Mutating a helical minibinder against a transglycosylase SLT domain protein

A glutamate at the end of a helix is the landmark of this site, its negative charge set beside a stretch of mostly nonpolar surface. It belongs to the target, a transglycosylase SLT domain-containing protein from Betaproteobacteria, and the binder is a helical miniprotein of 68 residues. All structures and binding effects described here come from computation, and none has been measured in a laboratory.

Target sequence: MKLAHFLIIGAAMTTALPTLAAPSHQINTVGMTQPRFNDLAAQCTNAVHPNTLQAVARVESGFNPYAIGVVRGSLKRQPRTLAEAVATAKSLHAQGKNFSMGLMQVNRYNLAAYGLNYETVFEPCKNINAGAKILKSCFDRAGGNGQAA

Starting binder sequence: SIYRAIFEEMSEDELEEHKEVLKVFIKAMEKNGEPVPDDEENEANADRYQRLKSIYDAIEEYLKEKEE

A model of the two together, with the target as the first chain:
């Protein structure tokens, strides 16, 4: 049953629905578009080029500003709102879990160093700014001046 | 497998480009020698390295399947 049906769905009905498609929402993510992410990246930081940031964000969060990645685990469903994301992060903290948050997957252990907390880490601009600095810090340590990145 | 849905939305050229971006960070993290005596920054660095390496390897495997 499953095997034959995905190939057939390419019919006109599927093409008629993409803009309203519930199927995109079945993965429980309302990510932003790549052009919107690139605009935010350019506005929110100059530490790393926006093209580099979008490549990382696409594969880490799928451009979902509320994404939470749990180390050696997974959530049954990704948060869809800020309130849900904050509540989820606080719950994971109380459980002693290691996890990363938002567009750039800022790790819980980086929050204090970058002036963030569970309420602010999911804000797109703040997340991108911190994520870019974390990546730049990685290059600075590797090359001693950040030029090698 | 987790990343497969994302990869299926990307062209092979896009996947190669993203793989090269990940490689830059992976190489930098490896050069850093990440291990600093047990602290919270090491936990964050180790998590990012393992995640990026896992994604890189998954892209490689996906592209290899397409070439066959």
């Amino acid at each position: 049953m499953k095997l034959a049906h995905f190939l057939i769905i390419g019919a006109a009905m599927t093409t008629a629905l993409p803009t309203l498609a519930a199927p995109s929402h079945q993965i429980n993510t309302v990510g932003m578009t790549q052009p919107r992410f690139n605009d935010l990246a350019a506005q929110c930081t100059n530490a790393v080029h926006p093209n580099t940031l979008q490549a990382v964000a696409r594969v880490e969060s799928g451009f979902n500003p509320y994404a939470i990645g749990v180390v050696r685990g997974s959530l049954k469903r990704q948060p869809r709102t800020l309130a849900e994301a904050v509540a989820t992060a606080k719950s994971l903290h109380a459980q002693g879990k290691n996890f990363s948050m938002g567009l750039m997957q800022v790790n819980r252990y980086n929050l204090a160093a970058y002036g963030l907390n569970y309420e602010t880490v999911f804000e797109p601009c703040k997340n991108i700014n911190a994520g870019a600095k974390i990546l730049k810090s990685c290059f600075d340590r590797a090359g001693g001046n950040g030029q090698a990145a | 497998s987790i990343y497969r849905a994302i990869f299926e939305e990307m062209s092979e050229d896009e996947l190669e480009e993203h793989k090269e971006v990940l490689k830059v960070f992976i190489k930098a993290m490896e050069k850093n020698g990440e291990p600093v005596p047990d602290d919270e920054e090491n936990e964050a660095n180790a998590d990012r390295y393992q995640r990026l390496k896992s994604i890189y390897d998954a892209i490689e495997e996906y592209l290899k399947e397409k070439e066959e």

The glutamate is target E60. In the starting model it forms salt bridges with R48 and R51 from the binder's third helix, and R48 also hydrogen bonds to the backbone of target M104. Along the binder's second helix, H18 and V21 lie against target A55, F25 sits among target T52, V56, L135 and F139, and N32 reaches the helix end around target A142. Each round mutates the running best, initially the starting design, and is compared with it.

Round 1 makes E68Q. For this variant, predicted affinity for the target stays level. The binder's last residue has no lasting contact with the target as either glutamate or glutamine, so the charge it loses has no evident partner. The starting design remains the running best.

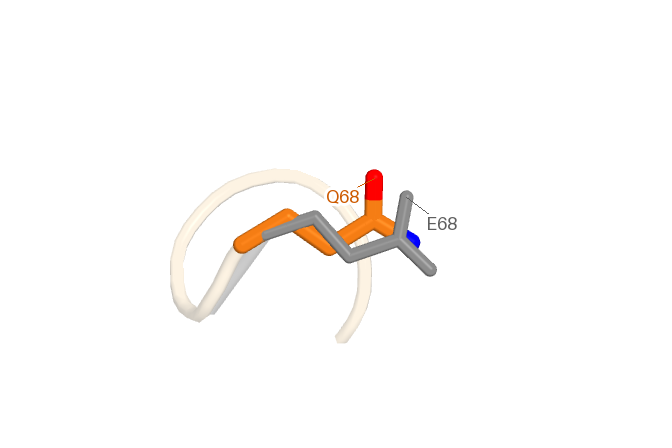
E68Q, with no target residue near enough to draw; in the close-ups the old side chain is gray, the new one orange and target residues blue. Throughout, dashed lines are the polar contacts of just the one model drawn; a bond that most other predictions lack is treated as absent in the text.

Round 2 combines V21D/D47N. In the presence of this pair, predicted binding appears greatly diminished, and the model no longer places the binder reliably. Beforehand, binder V21 rests against target T52 and A55, while D47 in the third helix touches target V71 and hydrogen bonds to target S100. Aspartate is costly to strip of water and may suit the valine's snug position poorly, but the loss cannot be assigned to either mutation alone. Both are discarded.

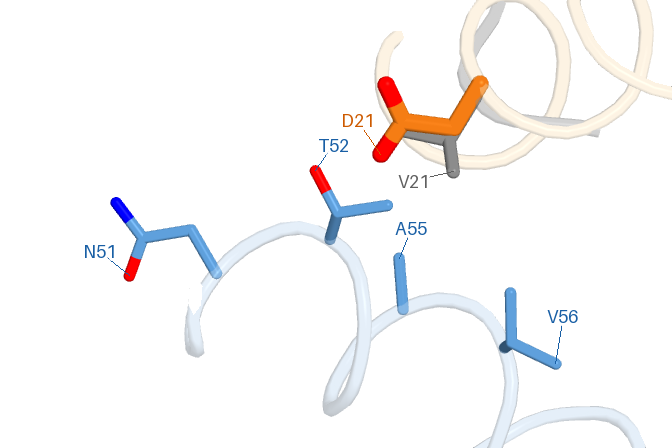
V21D, shown with target N51, T52, A55 and V56.

Round 3 makes R48S. The predicted outcome is a loss of binding, and no dependable bound arrangement emerges. The binder's arginine spans the gap to target E60 and to the backbone of target M104. Serine is uncharged and much shorter, which suggests that the position needs reach, positive charge or both. R48 stays.

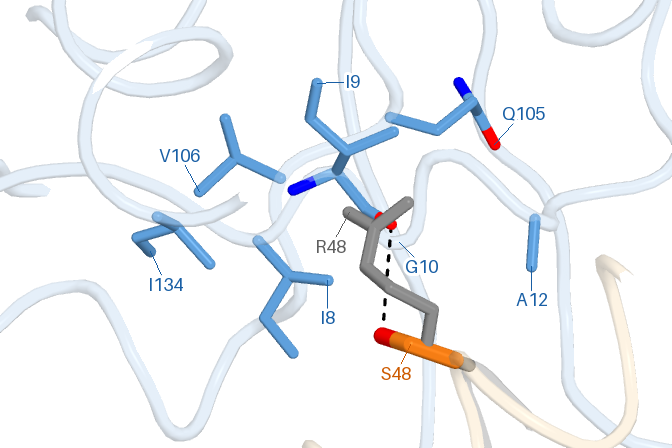
R48S, shown with target residues including Q105, V106 and I134.

Round 4 makes I55Y in the binder's third helix. Computed affinity for the target rises sharply. Isoleucine touches only target V59, whereas tyrosine lies against both V59 and its neighbor R58. The second helix also gains contacts, with binder E17 hydrogen bonding to target N51 and binder L22 meeting target A55. The broad aromatic ring probably covers this surface more fully and helps seat both helices. The variant becomes the running best.

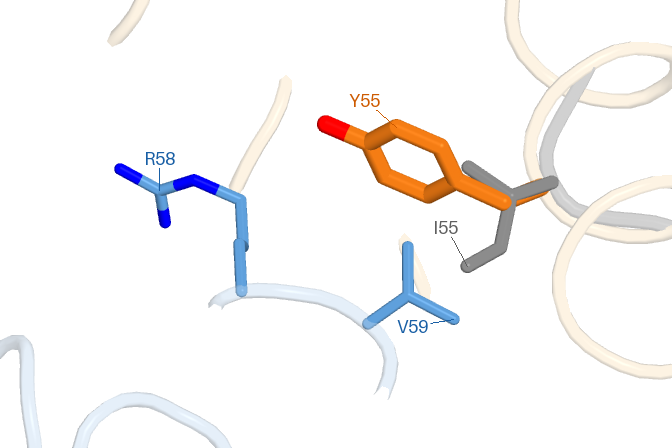
I55Y, shown with target R58 and V59.

Round 5 makes E41K. With this mutation present, modelled binding appears unaffected. The glutamate, in the binder's third helix, hydrogen bonds to target N110, and the lysine instead leans against target Y109. A position that accepts a charge reversal so easily probably contributes little through charge. The mutation is not kept.

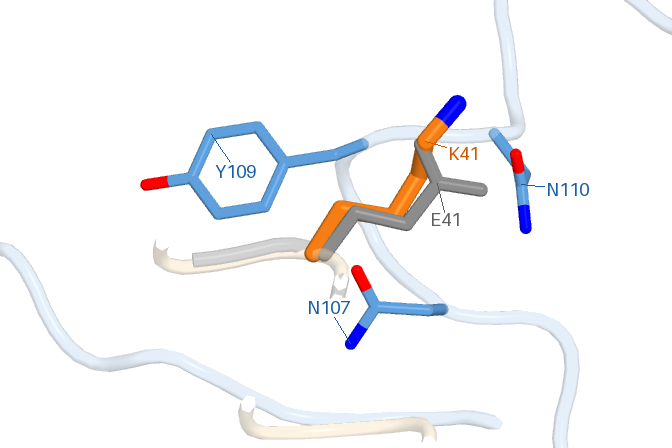
E41K, shown with target N107, Y109 and N110.

Round 6 makes N32L. The expected result is no real change in binding. The binder's asparagine hydrogen bonds to the backbone of target C138 and A142 and nestles against target R141 and A142. Leucine cannot form those bonds but touches the same residues, while binder F25 loses contact with target F139. It seems that a nonpolar side chain of similar shape can make up for the hydrogen bonds. N32 is retained.

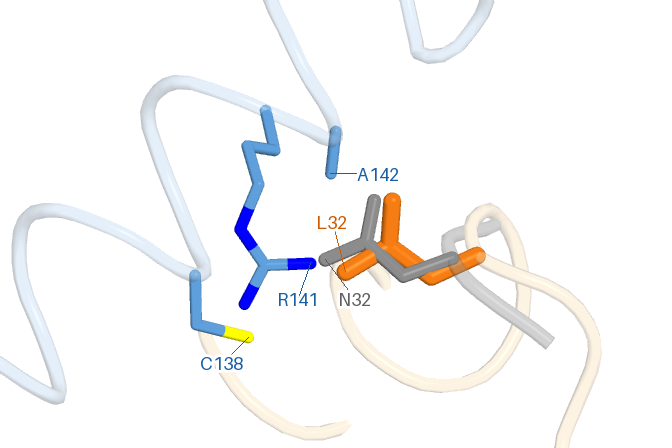
N32L, shown with target C138, R141 and A142.

Round 7 combines N32I/A44Q. For this variant, predicted affinity falls. Isoleucine at binder position 32 stays against target R141 and A142 but no longer engages C138. In the third helix, A44 touches target N107, and the longer glutamine extends to target V71 as well. The binder sits differently, and its E40 loses a hydrogen bond to target Y109. The branching of isoleucine, the bulk of glutamine or both could be responsible, and neither is carried forward.

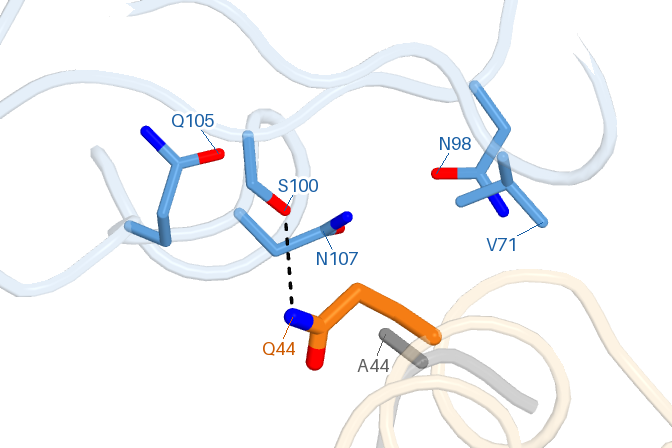
A44Q, shown with target V71, N98, S100, Q105 and N107.

Round 8 makes H18L in the binder's second helix. In its presence, computed binding appears strongly diminished. In the running best, the histidine hydrogen bonds to target Q54 while resting on target A55, and leucine keeps only the A55 contact. The binder moves, loosening its E17 from target N51 and breaking the bond from its E40 to target Y109. A plausible reading is that this spot, flanked by target Q54 and R58, calls for a polar side chain. The mutation is dropped.

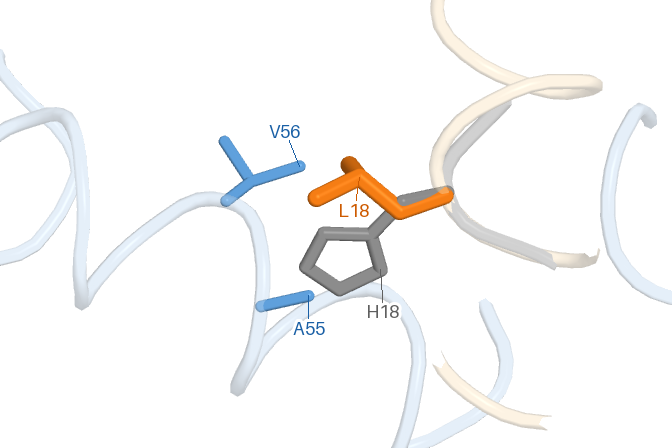
H18L, shown with target A55 and V56.

Round 9 makes N32G. The outcome is a large predicted loss of binding. Glycine keeps none of the asparagine's hold on target C138, R141 and A142. The binder is displaced, its K31 no longer lies against target A142, and its E40 again loses the bond to target Y109. Unlike leucine, glycine offers nothing in exchange for the hydrogen bonds, and its flexibility may also fray the end of the helix. N32 stays.

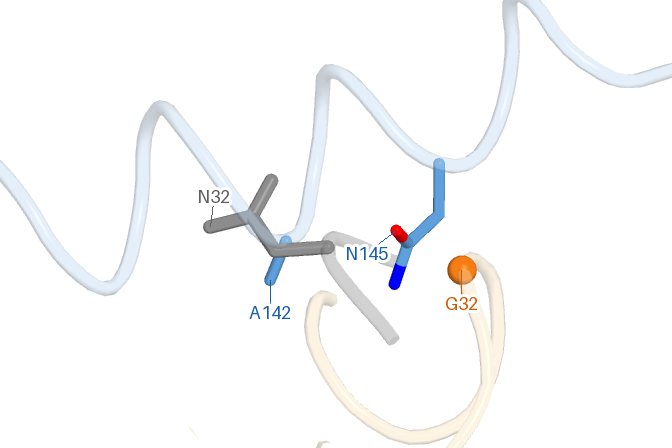
N32G, shown with target A142 and N145.

Round 10 makes E14G. Modelled affinity holds level with the running best. The glutamate, early in the binder's second helix, only grazes target Q34, so little seems to be given up when glycine removes that contact. A salt bridge appears between binder E9 and target R58 without bringing a net benefit. The mutation is not adopted.

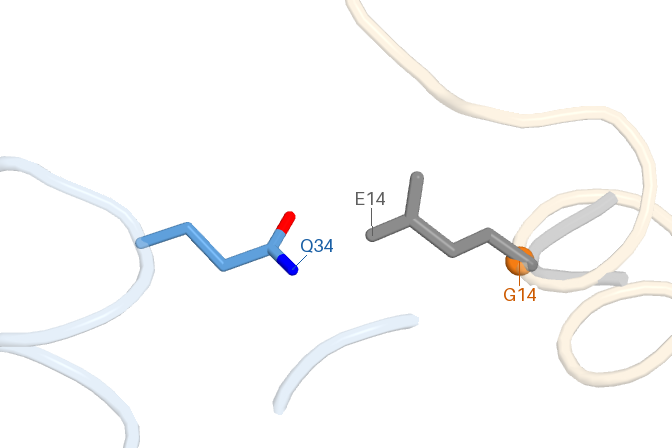
E14G, shown with target Q34.

Round 11 makes A44I. With isoleucine in place, predicted binding appears diminished. The new side chain touches target N107 as alanine does, and binder E43 gains contact with target V71. However, binder E40, a helical turn away, loses its backbone hydrogen bond to target N98 and its whole grip on target Y109. The added bulk probably wedges this end of the third helix away from the target, a reading consistent with the loss seen when A44Q accompanies N32I. A44 is retained.

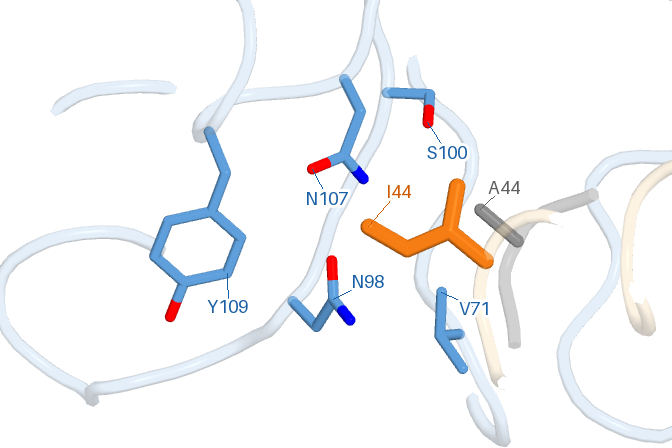
A44I, shown with target V71, N98, S100, N107 and Y109.

Round 12 combines L22I/R48K. The computed outcome is no real change in binding. In the binder's second helix, isoleucine keeps the leucine's contact with target A55 and adds target V56. Lysine still lies against target E60, but without the arginine's salt bridge or its hydrogen bonds to the backbone of target M104 and Q105. Binder E40 also loses its bond to target Y109. A long, positive side chain may be enough where serine is not, or L22I may be offsetting a cost. Neither mutation is kept.

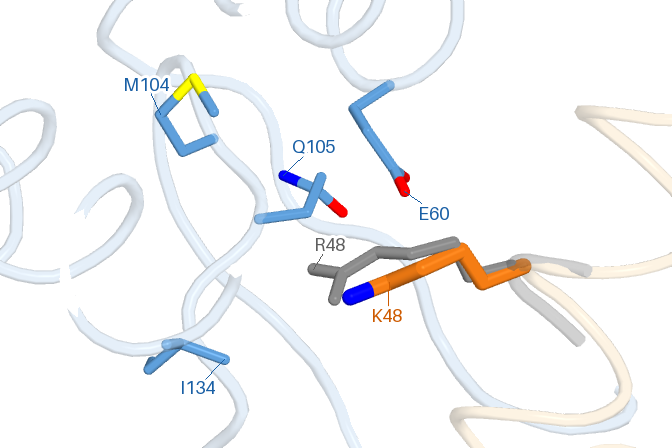
R48K, shown with target E60, M104, Q105 and I134.

Round 13 makes N32W. For this variant, expected affinity falls. Despite its size, tryptophan touches only target A142 and gives up the asparagine's backbone hydrogen bonds. The binder settles in a different position, where its E40 meets target N98 but loses the bond to target Y109, its K31 no longer rests on target A142, and its E34 loses a salt bridge with target R141. Taken with the glycine and leucine results, this suggests a niche that best fits a medium-sized side chain. The running best is unchanged.

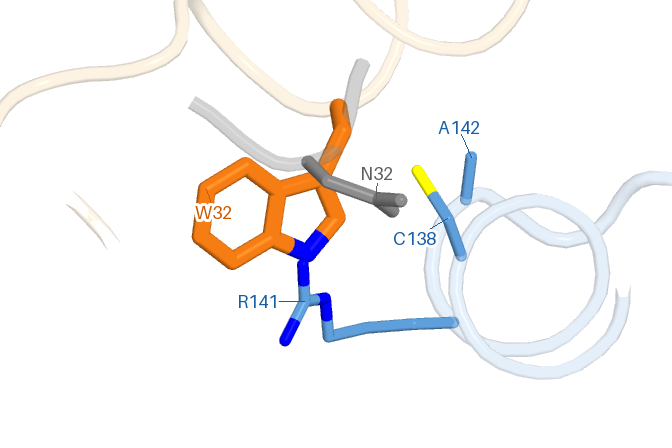
N32W, shown with target C138, R141 and A142.

Round 14 combines V21D/E40P. In the presence of these mutations, modelled binding appears diminished. Binder position 21 trades contact with target T52 for target N51, from which binder E17 draws back. Proline at binder position 40 preserves the backbone hydrogen bond to target N98 and still touches target Y109, though it cannot hydrogen bond to the tyrosine. The bridge from binder E34 to target R141 also goes. V21D is common to this loss and that of round 2, which casts suspicion on it without isolating it. Both mutations are discarded.

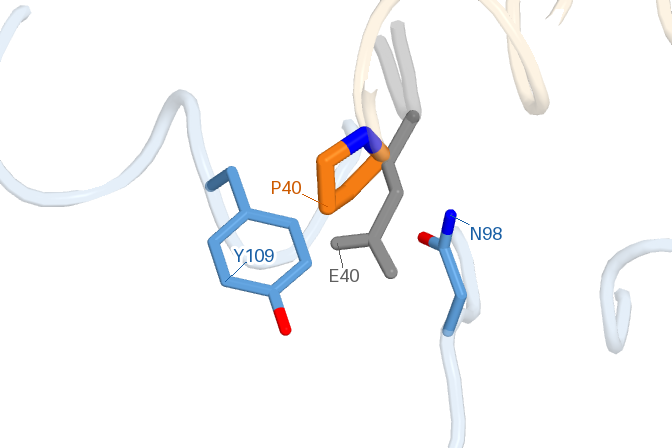
E40P, shown with target N98 and Y109.

Round 15 combines H18L/Y55I. The predicted result is a large loss of binding. Leucine at binder position 18 touches target A55 and V59 but lacks the bond to target Q54, and the restored isoleucine keeps target V59 while releasing R58. The binder changes its seating, and the contacts that arrived with tyrosine, from binder E17 to target N51 and from binder L22 to target A55, disappear. This agrees with the separate effects seen at these positions in rounds 4 and 8. The pair is not kept.

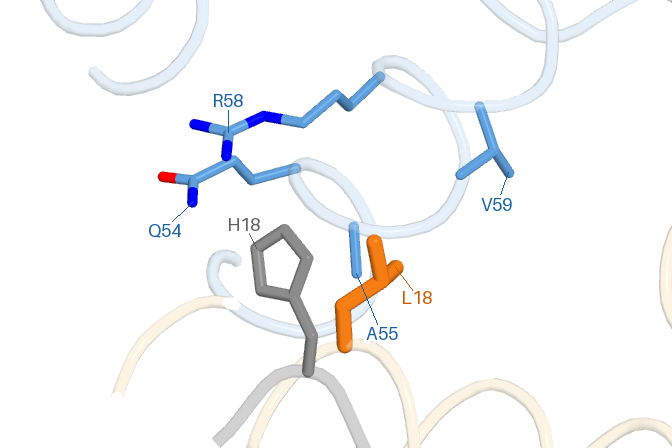
H18L, shown with target Q54, A55, R58 and V59.

Round 16 makes D47E. Computed affinity relative to the running best rises. By this stage the binder's aspartate only brushes the target stretch from V70 to R72. Glutamate, longer by a methylene group, lies against target V71 and hydrogen bonds to the backbone of target R72, although binder A44 loses touch with target N107. Since the charge is the same, the gain most likely comes from reach. D47E joins I55Y in the running best.

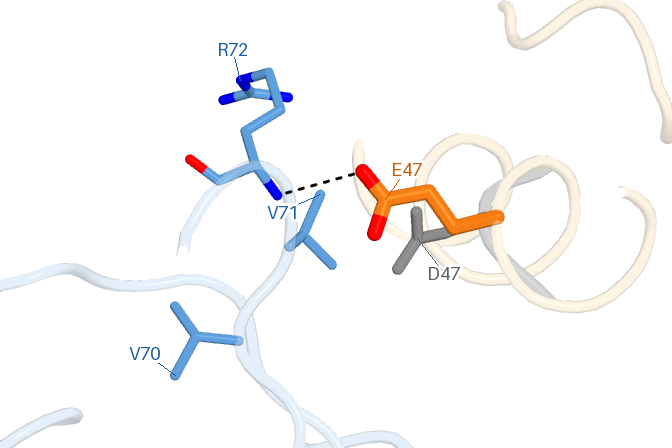
D47E, shown with target V70, V71 and R72.

Round 17 makes E41R. With arginine present, predicted binding appears unaffected. The new side chain keeps a hydrogen bond to target N110 and adds contact with target Y109, while binder E43 meets target V71 and R72. Against this, binder F25 leaves target V56, and the links from binder E34 to target R141 and from binder E40 to target Y109 break. As with lysine, the position seems indifferent to the sign of its charge. E41 stays.

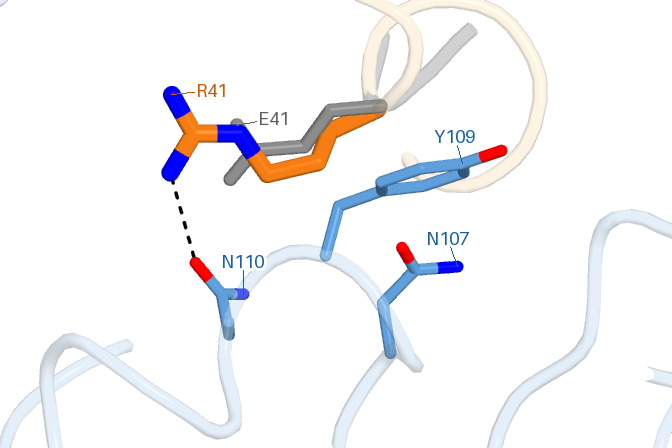
E41R, shown with target N107, Y109 and N110.

Round 18 combines H18D/N45T. The modelled outcome is a gain in binding. Aspartate at binder position 18 remains against target A55 and exchanges the histidine's hydrogen bond to target Q54 for a salt bridge with target R58. Binder V21 gains contact with target N51, while binder I6 and Y55 come away from target R58 and binder F25 from target V56. Position 45, in the third helix, has no persistent target contact before or after. The salt bridge is the likelier source of the gain, though an indirect effect of threonine cannot be excluded, and it suggests that leucine lacked a polar partner in general rather than Q54 in particular. Both mutations enter the running best.

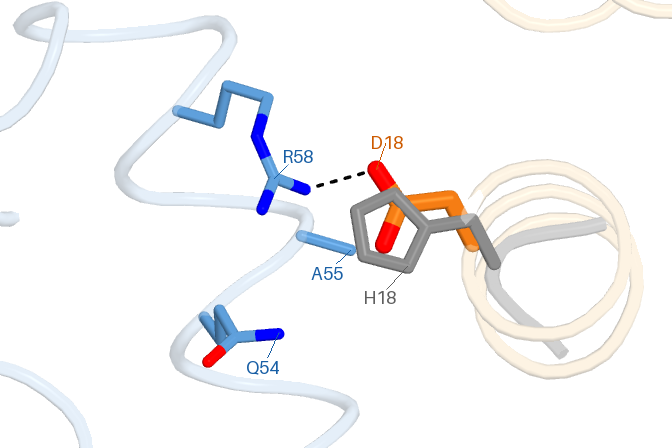
H18D, shown with target Q54, A55 and R58.

Round 19 combines E9Q/D39T. For this variant, predicted affinity stays level. Binder position 9 lies in the first helix and position 39 in the loop before the third, and neither holds on to the target in its old or new form. Their negative charges appear dispensable, and the mutations are not adopted.

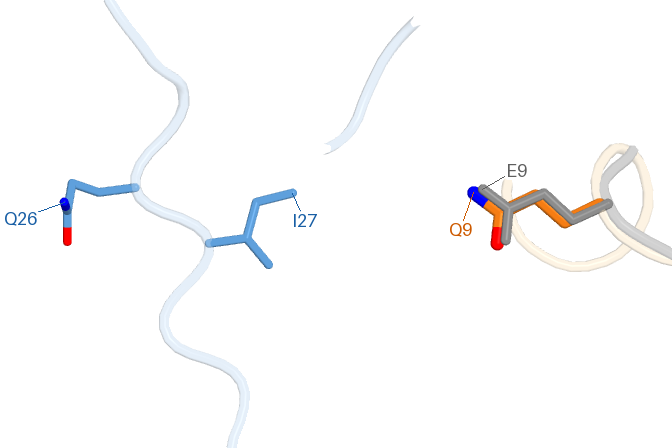
E9Q, shown with target Q26 and I27.

The best design overall is the one from round 18, carrying H18D/N45T/D47E/I55Y. It is predicted to bind far better than the starting design, and its interface is modelled with confidence.

Final binder sequence: SIYRAIFEEMSEDELEEDKEVLKVFIKAMEKNGEPVPDDEENEATAERYQRLKSYYDAIEEYLKEKEE

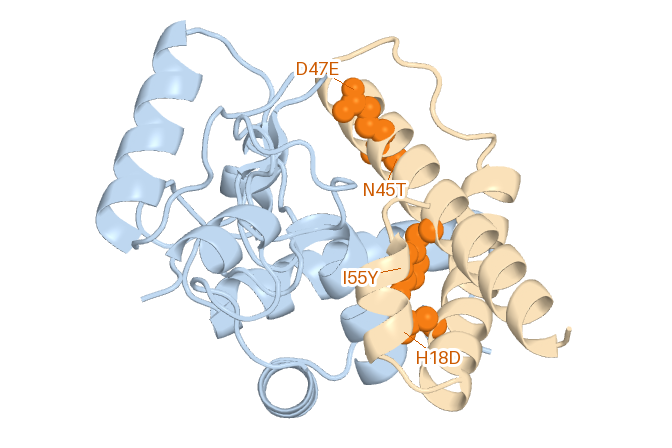
The final complex, with the target pale blue, the binder pale orange and side chains that differ from the start as orange spheres.

The predictions favor a binder whose third helix meets target E60 with long, positive side chains, R48 and R51 in the final design. Lysine passes at position 48 in the company of L22I, whereas serine is disfavored. The same helix does best with tyrosine at position 55 over target V59, glutamate at 47 to reach target V71 and the backbone of R72, and a small residue at 44, which appears to leave binder E40 close to target N98 and Y109.

On the second helix, the predictions favor a polar residue at position 18, with aspartate facing target R58 in the best design, and a medium-sized residue at 32, asparagine or leucine, against target C138, R141 and A142. Between them, binder V21, L22, F25 and A28 supply nonpolar contact with target T52, A55, L135 and F139, although F25 and A28 are never varied. The substitutions to avoid are leucine at 18, glycine or tryptophan at 32, added bulk at 44 and, on less direct evidence, aspartate at 21. The changes tried at binder positions 9, 14, 39, 41 and 68 make little difference to predicted binding.